The target was a bacterial DUF1997 domain-containing protein.

Target sequence: MPPTESVEFEMDKVDWKKDLASHFENVRVIELCQAETVAQFDQFCEFIAEPAFEALTDELGQYRIRSEHVKHKGRSIRFSVCFPGLKDEQFHYRISLPKNAVELRLKLQIKARRTPKAEYQTTDEDFMPGLFPFKVLRMDKDEVVADVVRHFTTYCYAALTTPD

Starting antibody Fv, numbered sequentially along each chain: VH: EVKLEESGGGLVQPGGSMKLSCATSGFDFDDVFMDWVRQSPEKGLEWVAEILNKSKGGATYYAESVKGRFTISRDDSKRRVYLQMNTLRAEDTGIYYCTGQTTSTNAFDYWGQGTLVTVSA VL: DVVMTQTPLSLPVSLGNQASISCRSSQSLLGSRGQISLHWYLQKPGQSPKLLIYKASNRASGVPDRFSGSGSGTDFTLKISRVEAEDLGVYFCSQDAYDGYTFGSGTKLEIK

Co-folded model of the target and the binder:
């Protein structure tokens, strides 16, 4: 349903043909919004998220920490960290576009574990709480960098300080 | 000096189409987001559409009232902005301003003088 | 949707006196990182709008220091310390925190 044209059928006994035409116009507008939203998510990935993750990969490499990102076009992009001496990633930062989205209300999933044999601790939240969909493509890549670092360091501190 | 000149307005019947153009000079067009804002006595100032610059992927945004009917575009080499308006309605009547935003303000820093669009049955 | 409410709708004032214009939003315009997405514009008779104040309190280039903006959250004020004849026109507030851009209905400053 479009936000303002939320379309309730008005059962006008005089002109049901106009009601039906209005319905199909609303469907067309919703589909256009969905397609535009997918394209905008891909632009976010290309111009903001990927440059941020590339900068992080370069910087983490100086500490012998391997990282990579994987993009699923139109759906998600994930940044993953693997510490030295471990063959599996221990920290995943995944930004995703909800199915059927008509605007960029992105989701963030953090998966982390201390060792390759430990179960992942998973959290799901809004990507950049307080950031409106309209502003997503206006982000500086350093805002994404800062958010990854914040989640990463918060996890690392908790993992180091959590008692048995 | 900053200059924005709109053209292409006029009288059009409901359901018709019209293309507005905006010629710009006096600022770094590549660093500016471009918008269309319209004004009518009934609704006052109403944002219509935005197109970001190339460094942000040229993303476009539309007010809900025009989504699917209007298309904003820009030609960076000519320093021009366009608004293609299709399936026009009486409610689209108003003065259409070409506007520009800088990243320092994130507000409408630059305004043209406007071009009148009248949609009349 | 964000509703921007300006008061008063019409403000008669004598030259040299202070004027104060209020803008209220239905939702907070203060972002999580301290940014304020509230701006003021002046439209003089027969002219297009011009940016006056951005981010609640910053004067745009060329705006005299008798104009000042304040507020945070949902309540914002534009003050003119000594009104001059050239200040005649309609003042609009706007937001860009939610779902595009929304303008207030305007406050007409009238010289008595």
């Amino acid at each position: 349903m479009p936000p303002t044209e939320s379309v309730e059928f008005e059962m006008d006994k005089v002109d049901w043909k106009k009601d039906l035409a209005s319905h199909f116009e609303n469907v067309r507008v919703i589909e256009l919004c969905q397609a535009e939203t997918v394209a905008q998510f891909d632009q976010f990935c290309e111009f903001i998220a990927e440059p941020a993750f590339e900068a992080l990969t370069d910087e983490l490499g100086q500490y012998r920490i391997r990282s990579e990102h994987v993009k699923h076009k139109g759906r998600s992009i994930r940044f993953s960290v693997c510490f030295p001496g471990l063959k599996d990633e221990q920290f995943h930062y995944r930004i995703s576009l909800p199915k059927n989205a008509v605007e960029l209300r992105l989701k963030l999933q953090i998966k982390a574990r201390r060792t390759p044999k430990a179960e992942y601790q998973t959290t799901d939240e809004d990507f950049m709480p307080g950031l409106f969909p309209f502003k997503v493509l206006r982000m500086d890549k350093d805002e994404v960098v800062a958010d990854v670092v914040r989640h990463f360091t918060t996890y690392c501190y908790a993992a180091l300080t959590t008692p048995d | 000096e900053v200059k924005l000149e709109e053209s292409g307005g006029g009288l059009v019947q409901p359901g018709g189409s019209m293309k507005l153009s905006c010629a710009t000079s006096g600022f770094d067009f590549d660093d500016v987001f471009m918008d269309w804002v319209r004004q009518s006595p009934e609704k006052g100032l109403e944002w219509v559409a935005e197109i970001l610059n190339k460094s942000k992927g040229g993303a476009t945004y539309y007010a809900e009232s025009v989504k699917g009917r209007f298309t904003i575009s820009r030609d960076d080499s000519k320093r021009r902005v366009y608004l293609q308006m299709n399936t026009l309605r009486a409610e689209d009547t108003g003065i259409y301003y070409c506007t520009g935003q800088t990243t320092s303000t994130n507000a409408f820093d630059y305004w043209g003088q406007g071009t009148l669009v009248t949609v009349s049955a | 949707d964000v509703v921007m409410t300006q008061t008063p709708l019409s403000l008669p004032v004598s030259l040299g006196n202070q004027a104060s214009i209020s803008c209220r939003s239905s939702q907070s315009l203060l972002g999580s990182r301290g940014q304020i997405s509230l701006h003021w514009y002046l439209q003089k008779p027969g002219q297009s709008p011009k940016l006056l104040i951005y981010k609640a309190s910053n004067r745009a280039s060329g705006v005299p220091d008798r104009f000042s903006g304040s507020g945070s959250g949902t309540d914002f004020t534009l003050k003119i310390s000594r009104v001059e004849a050239e200040d005649l026109g309609v003042y609009f507030c706007s937001q860009d925190a939610y779902d595009g851009y929304t303008f207030g209905s305007g406050t007409k400053l009238e010289i008595k």

All structures and binding effects described here, however plausible, were computed rather than measured.

In round 1, heavy-chain L52→I and light-chain G100→R produced a decline in predicted binding. L52, in CDR-H2, had packed against target L137, while G100, in CDR-L3, had only grazed target F134. The variant could not be placed reliably on the target, leaving the cause unresolved, and the starting design remained the baseline.

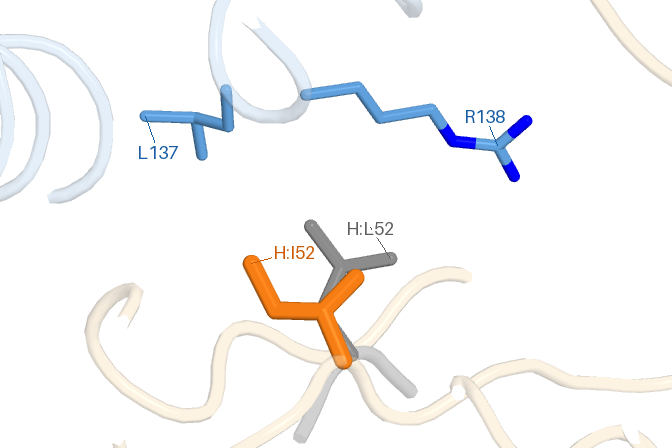
Heavy-chain L52→I beside target L137 and R138, with the old side chain gray, the new one orange and target residues blue. These views use one predicted model apiece and draw its polar contacts as dashes; only those that persist from model to model count as bonds in the text.

With heavy-chain G57→S and light-chain S32→G and R33→L in place, the round 2 binder was predicted to underperform the baseline. The G57 backbone had hydrogen-bonded to target Q43, and the two CDR-L1 residues had brushed target P129 and M128, respectively. The new binding geometry was too uncertain to interpret, and the edits were dropped.

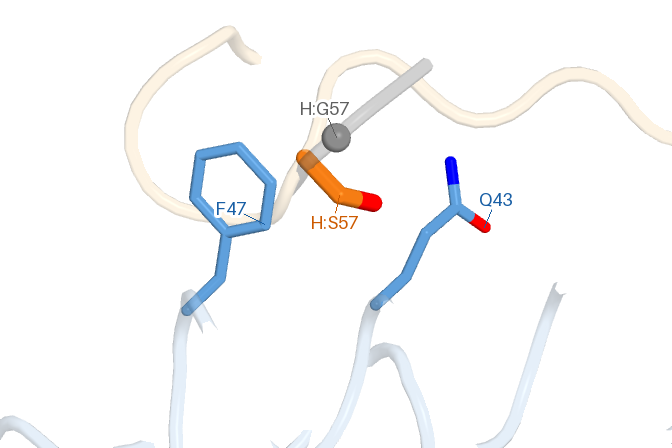
Heavy-chain G57→S with target Q43 and F47.

In round 3, light-chain R33→W, Y98→M and G100→H gave a far worse prediction than the baseline. Of the three original residues, only Y98 had made substantial contact, against target F132. Losing that aromatic pairing may have mattered, but no dependable model of the complex emerged. None of the edits was kept.

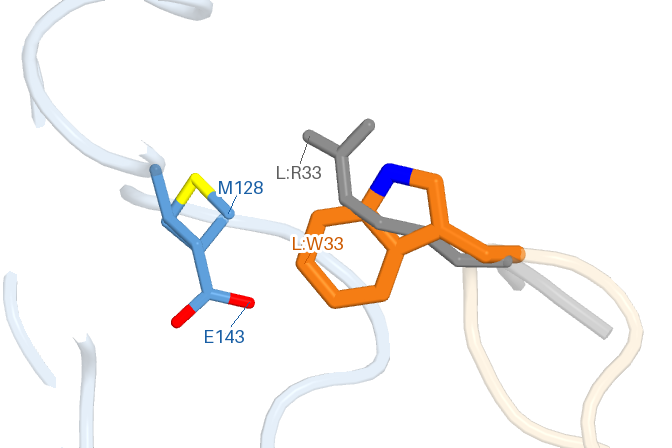
Light-chain R33→W with target M128 and E143.

Edited by light-chain S32→Y and Y101→L in round 4, the antibody was expected to bind much more strongly. Where serine had scarcely reached target P129, Y32 packed against target M128 and L131 and formed a backbone hydrogen bond with G130. In CDR-L3, L101 retained the packing on target F134 but gave up the tyrosine's hydrogen bond to R138. Covering a hydrophobic loop with a large ring plausibly outweighed that loss, although neither edit was tested alone. This design became the baseline.

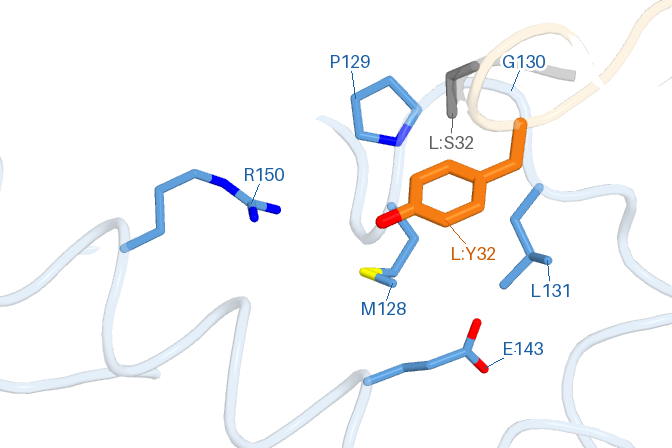
Light-chain S32→Y with target M128, P129, G130, L131, E143 and R150.

Round 5 introduced light-chain S37→V and A97→Q, and predicted binding declined. Q97 packed on target F132 as alanine had, and V37 remained marginal, near target K135. Light-chain D99 lost its packing on target F134, but other contacts appeared, including a salt bridge from light-chain R33 to target E143. The contacts thus offered no clear explanation, and the baseline stood.

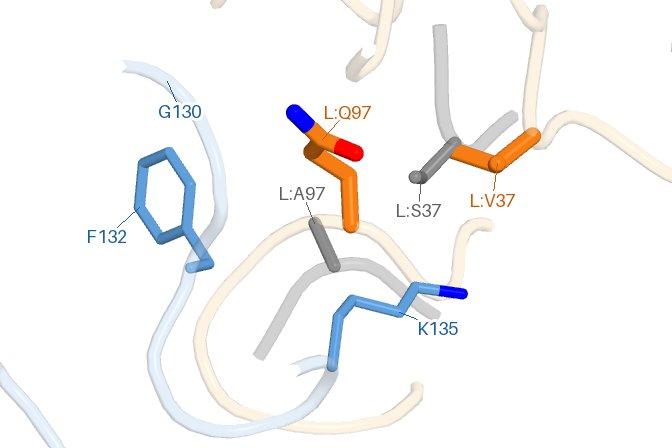
Light-chain A97→Q and S37→V with target G130, F132 and K135.

Carrying heavy-chain L52→G and light-chain S28→M, the round 6 binder fell far below the baseline in predicted binding. L52 had rested against target L137 and R138, whereas S28 had only skimmed target F132. Removing the leucine side chain could have left a gap, though the variant's position was too uncertain to confirm this. Both edits were discarded.

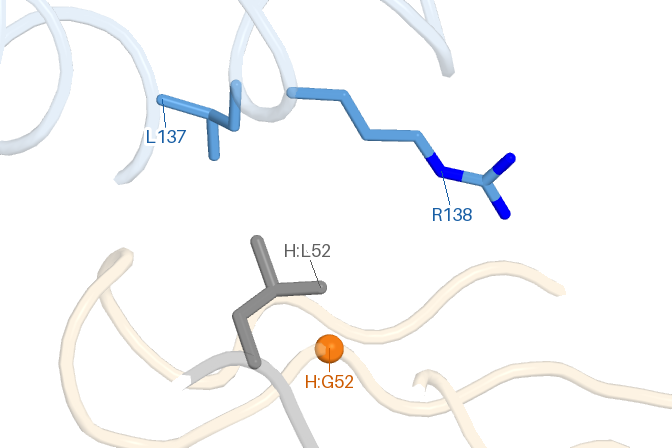
Heavy-chain L52→G with target L137 and R138.

In round 7, heavy-chain L52→F and light-chain R33→G were computed to be much worse than the baseline. F52 still packed on target L137 and R138, and position 33 had no stable contact before or after. However, heavy-chain K56 lost its packing on R138, and heavy-chain Y61 lost contact with both F134 and R138. The bulkier ring may have displaced its neighbors. The pair was not retained.

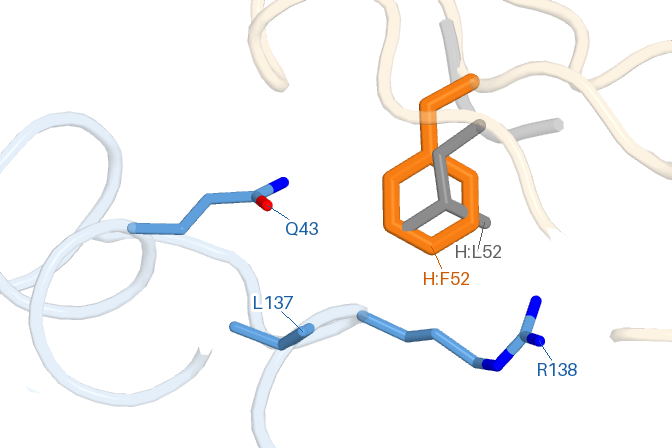
Heavy-chain L52→F with target Q43, L137 and R138.

After light-chain Y98→E and D99→G in round 8, the antibody was expected to bind about as strongly as before. The packing of Y98 on target F132 and of D99 on F134 disappeared. E98 instead formed a salt bridge with target R105, while lying near the like-charged E103. These gains and losses may have roughly cancelled, and the baseline was unchanged.

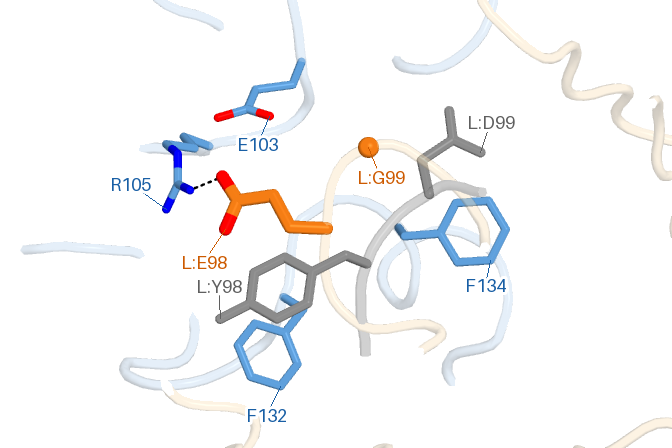
Light-chain Y98→E and D99→G with target E103, R105, F132 and F134.

Introducing heavy-chain G57→W and light-chain D96→F in round 9 brought no appreciable shift in predicted binding. W57 exchanged a backbone hydrogen bond to target Q43 for packing on Q43, F47, I48 and L137. F96 packed on target F134, K135 and R138 and hydrogen-bonded to K135 through its backbone, but could not make the aspartate's salt bridge to K135. Added hydrophobic contact apparently only offset what was lost, and neither edit was adopted.

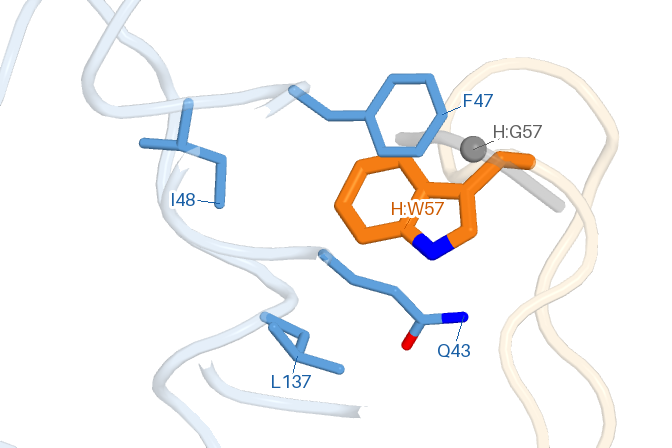
Heavy-chain G57→W with target Q43, F47, I48 and L137.

With heavy-chain L52→V and light-chain D99→A, the round 10 binder was predicted to underperform the baseline by a wide margin. A99 preserved the packing on target F134, but V52 hardly reached L137 and no longer packed on R138. Valine was probably too short for this site, and hydrogen bonds gained elsewhere did not appear to compensate. The baseline was kept.

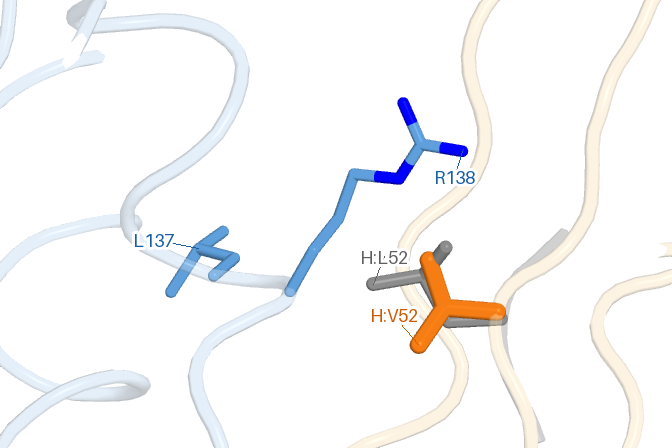
Heavy-chain L52→V with target L137 and R138.

In round 11, heavy-chain G58→Y with light-chain R33→K and D99→N gave a better prediction than the baseline. Positions 58 and 33 made no lasting target contact before or after, and N99 moved from F134 to the fringe of target V102 and E103, where a neutral amide would avoid charge repulsion. In the heavy-chain framework, T60 gained a backbone hydrogen bond to target Q40, Y61 packed on Q40, and E64 packed on V29, although L52 and Y61 lost their packing on R138. The benefit may therefore have been indirect and could not be assigned to one edit. All three were carried forward.

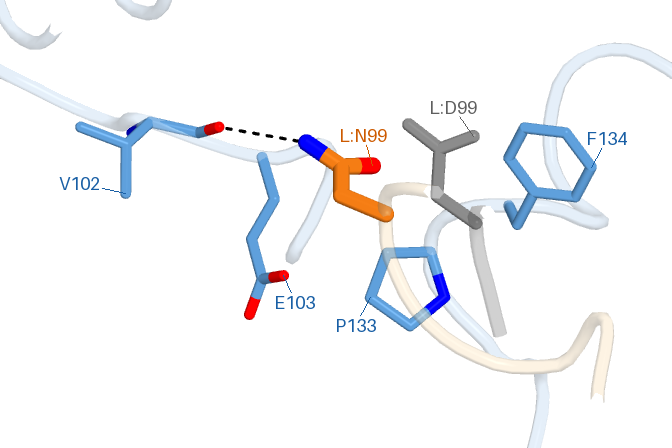
Light-chain D99→N with target V102, E103, P133 and F134.

Edited by light-chain Y98→F and L101→F in round 12, the antibody was expected to bind more strongly. F98 kept the packing on target F132 and added a backbone hydrogen bond with F134, while F101 packed on F134 as leucine had. Heavy-chain K56 also gained a hydrogen bond to the target L137 backbone. Rings without hydroxyls may have seated CDR-L3 more snugly against the two target phenylalanines. The pair entered the baseline.

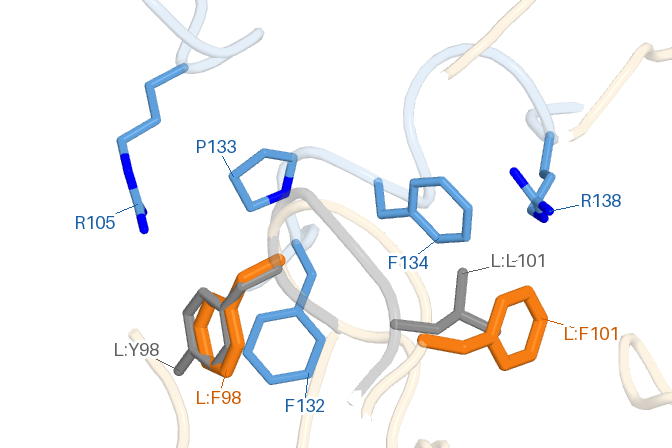
Light-chain Y98→F and L101→F with target R105, F132, P133, F134 and R138.

Round 13 introduced heavy-chain F33→L and K56→R, and predicted binding fell sharply. Position 33, in CDR-H1, remained in only slight contact with target R138. K56 had packed on target L137 and hydrogen-bonded to the backbones of L137 and M139, but R56 kept only the bond to L137. Backbone hydrogen bonds from light-chain D96 and A97 also disappeared. The broader guanidinium group may have fitted less well than lysine's compact amine, though F33→L could have contributed. Neither was kept.

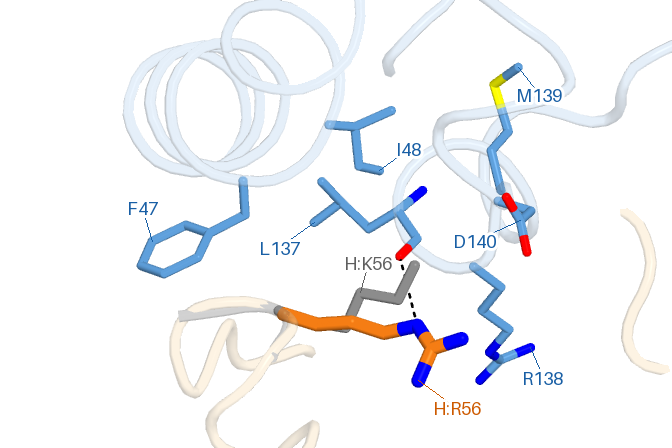
Heavy-chain K56→R with target F47, I48, L137, R138, M139 and D140.

With heavy-chain N106→Y and light-chain G100→L in place, the round 14 binder trailed the baseline badly in predicted binding. Neither larger side chain gained real packing: Y106, in CDR-H3, only grazed target R138, and L100 only grazed F134. Meanwhile, heavy-chain K56, T60 and K67 lost interactions with target L137, Q40 and L32, respectively, suggesting that the added bulk shifted the antibody. The edits were set aside.

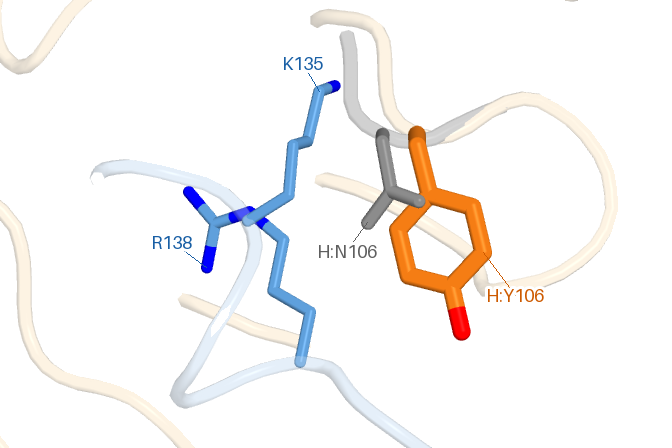
Heavy-chain N106→Y with target K135 and R138.

In round 15, heavy-chain E50→N and L52→M were computed to be about equivalent to the baseline. N50 lost the salt bridge to target R138, but light-chain D96 formed one instead, and M52 packed on R138 as well as L137. Flexible methionine seemed able to stand in for leucine, and the arginine still had an acidic partner. The baseline did not change.

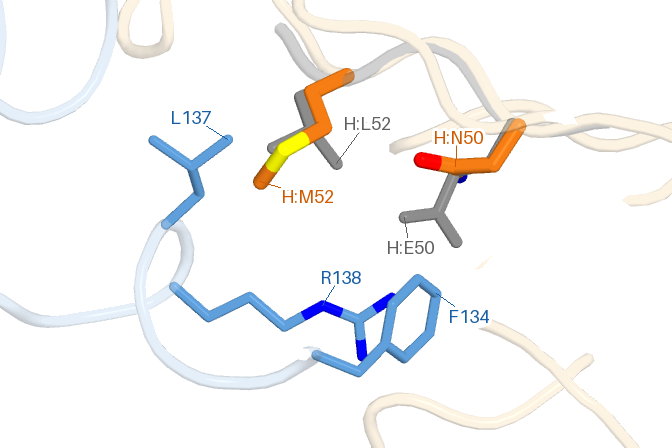
Heavy-chain L52→M and E50→N with target F134, L137 and R138.

After heavy-chain N106→G and light-chain G31→D in round 16, the antibody was expected to bind about as well as the baseline. G106 gave up only faint contacts with target K135 and R138, while D31 progressed from glycine's glancing contact to packing on target F132. Light-chain Y32 and K33 engaged target E143, but light-chain D96 lost its backbone hydrogen bond to K135. These extra CDR-L1 contacts yielded no net predicted benefit, and the edits were not adopted.

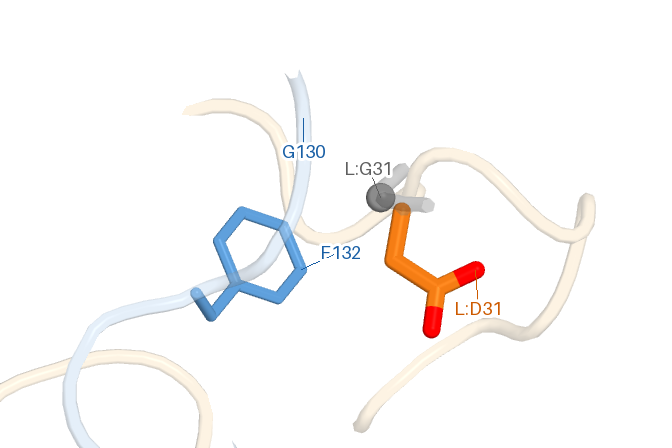
Light-chain G31→D with target G130 and F132.

Introducing heavy-chain S55→N and light-chain S28→I in round 17 caused a large decline in predicted binding. Position 55 stayed at the edge of target F47, and I28 lost serine's slight contact with F132. Heavy-chain L52 and Y61 both came away from target L137, and Y61 also left Q40, despite new packing elsewhere on F134 and E143. A disturbance of CDR-H2 was possible, but the edited residues' own contacts did not explain the loss. Both edits were dropped.

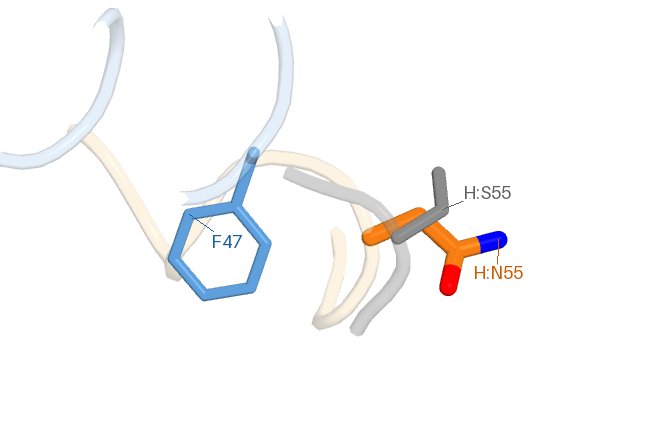
Heavy-chain S55→N with target F47.

The best design overall came from round 12, with a confidently modelled interface and far stronger predicted binding than the starting antibody. It carried heavy-chain G58→Y and light-chain S32→Y, R33→K, Y98→F, D99→N and Y101→F, the last by way of leucine.

Final sequence: VH: EVKLEESGGGLVQPGGSMKLSCATSGFDFDDVFMDWVRQSPEKGLEWVAEILNKSKGYATYYAESVKGRFTISRDDSKRRVYLQMNTLRAEDTGIYYCTGQTTSTNAFDYWGQGTLVTVSA VL: DVVMTQTPLSLPVSLGNQASISCRSSQSLLGYKGQISLHWYLQKPGQSPKLLIYKASNRASGVPDRFSGSGSGTDFTLKISRVEAEDLGVYFCSQDAFNGFTFGSGTKLEIK

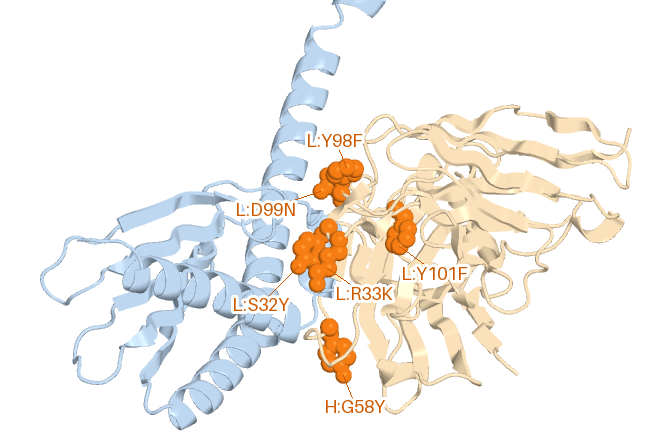
The whole final complex, with the target pale blue, the binder pale orange and side chains that differ from the start as orange spheres.

Taken together, the predictions favored aromatic packing and backbone hydrogen bonds along the target segment from M128 to M139. On the light chain, this meant tyrosine at 32 over target M128 and L131, phenylalanines at 98 and 101 against F132 and F134, and alanine at 97. Light-chain D96 paired with target K135, and neutral N99 hydrogen-bonded to E103. On the heavy chain, they favored leucine or methionine at 52 against target L137, lysine at 56 for the L137 and M139 backbones, and an acidic partner for R138, supplied by E50. Heavy-chain G57, T60, Y61, E64 and K67 extended the interface onto the helical surface from target R28 to Q43.

The predictions disfavored designs with glycine, β-branched or aromatic residues at heavy-chain 52, arginine at heavy-chain 56, or larger side chains at light-chain 100. Because edits were always made in combination, each of these preferences remained an inference.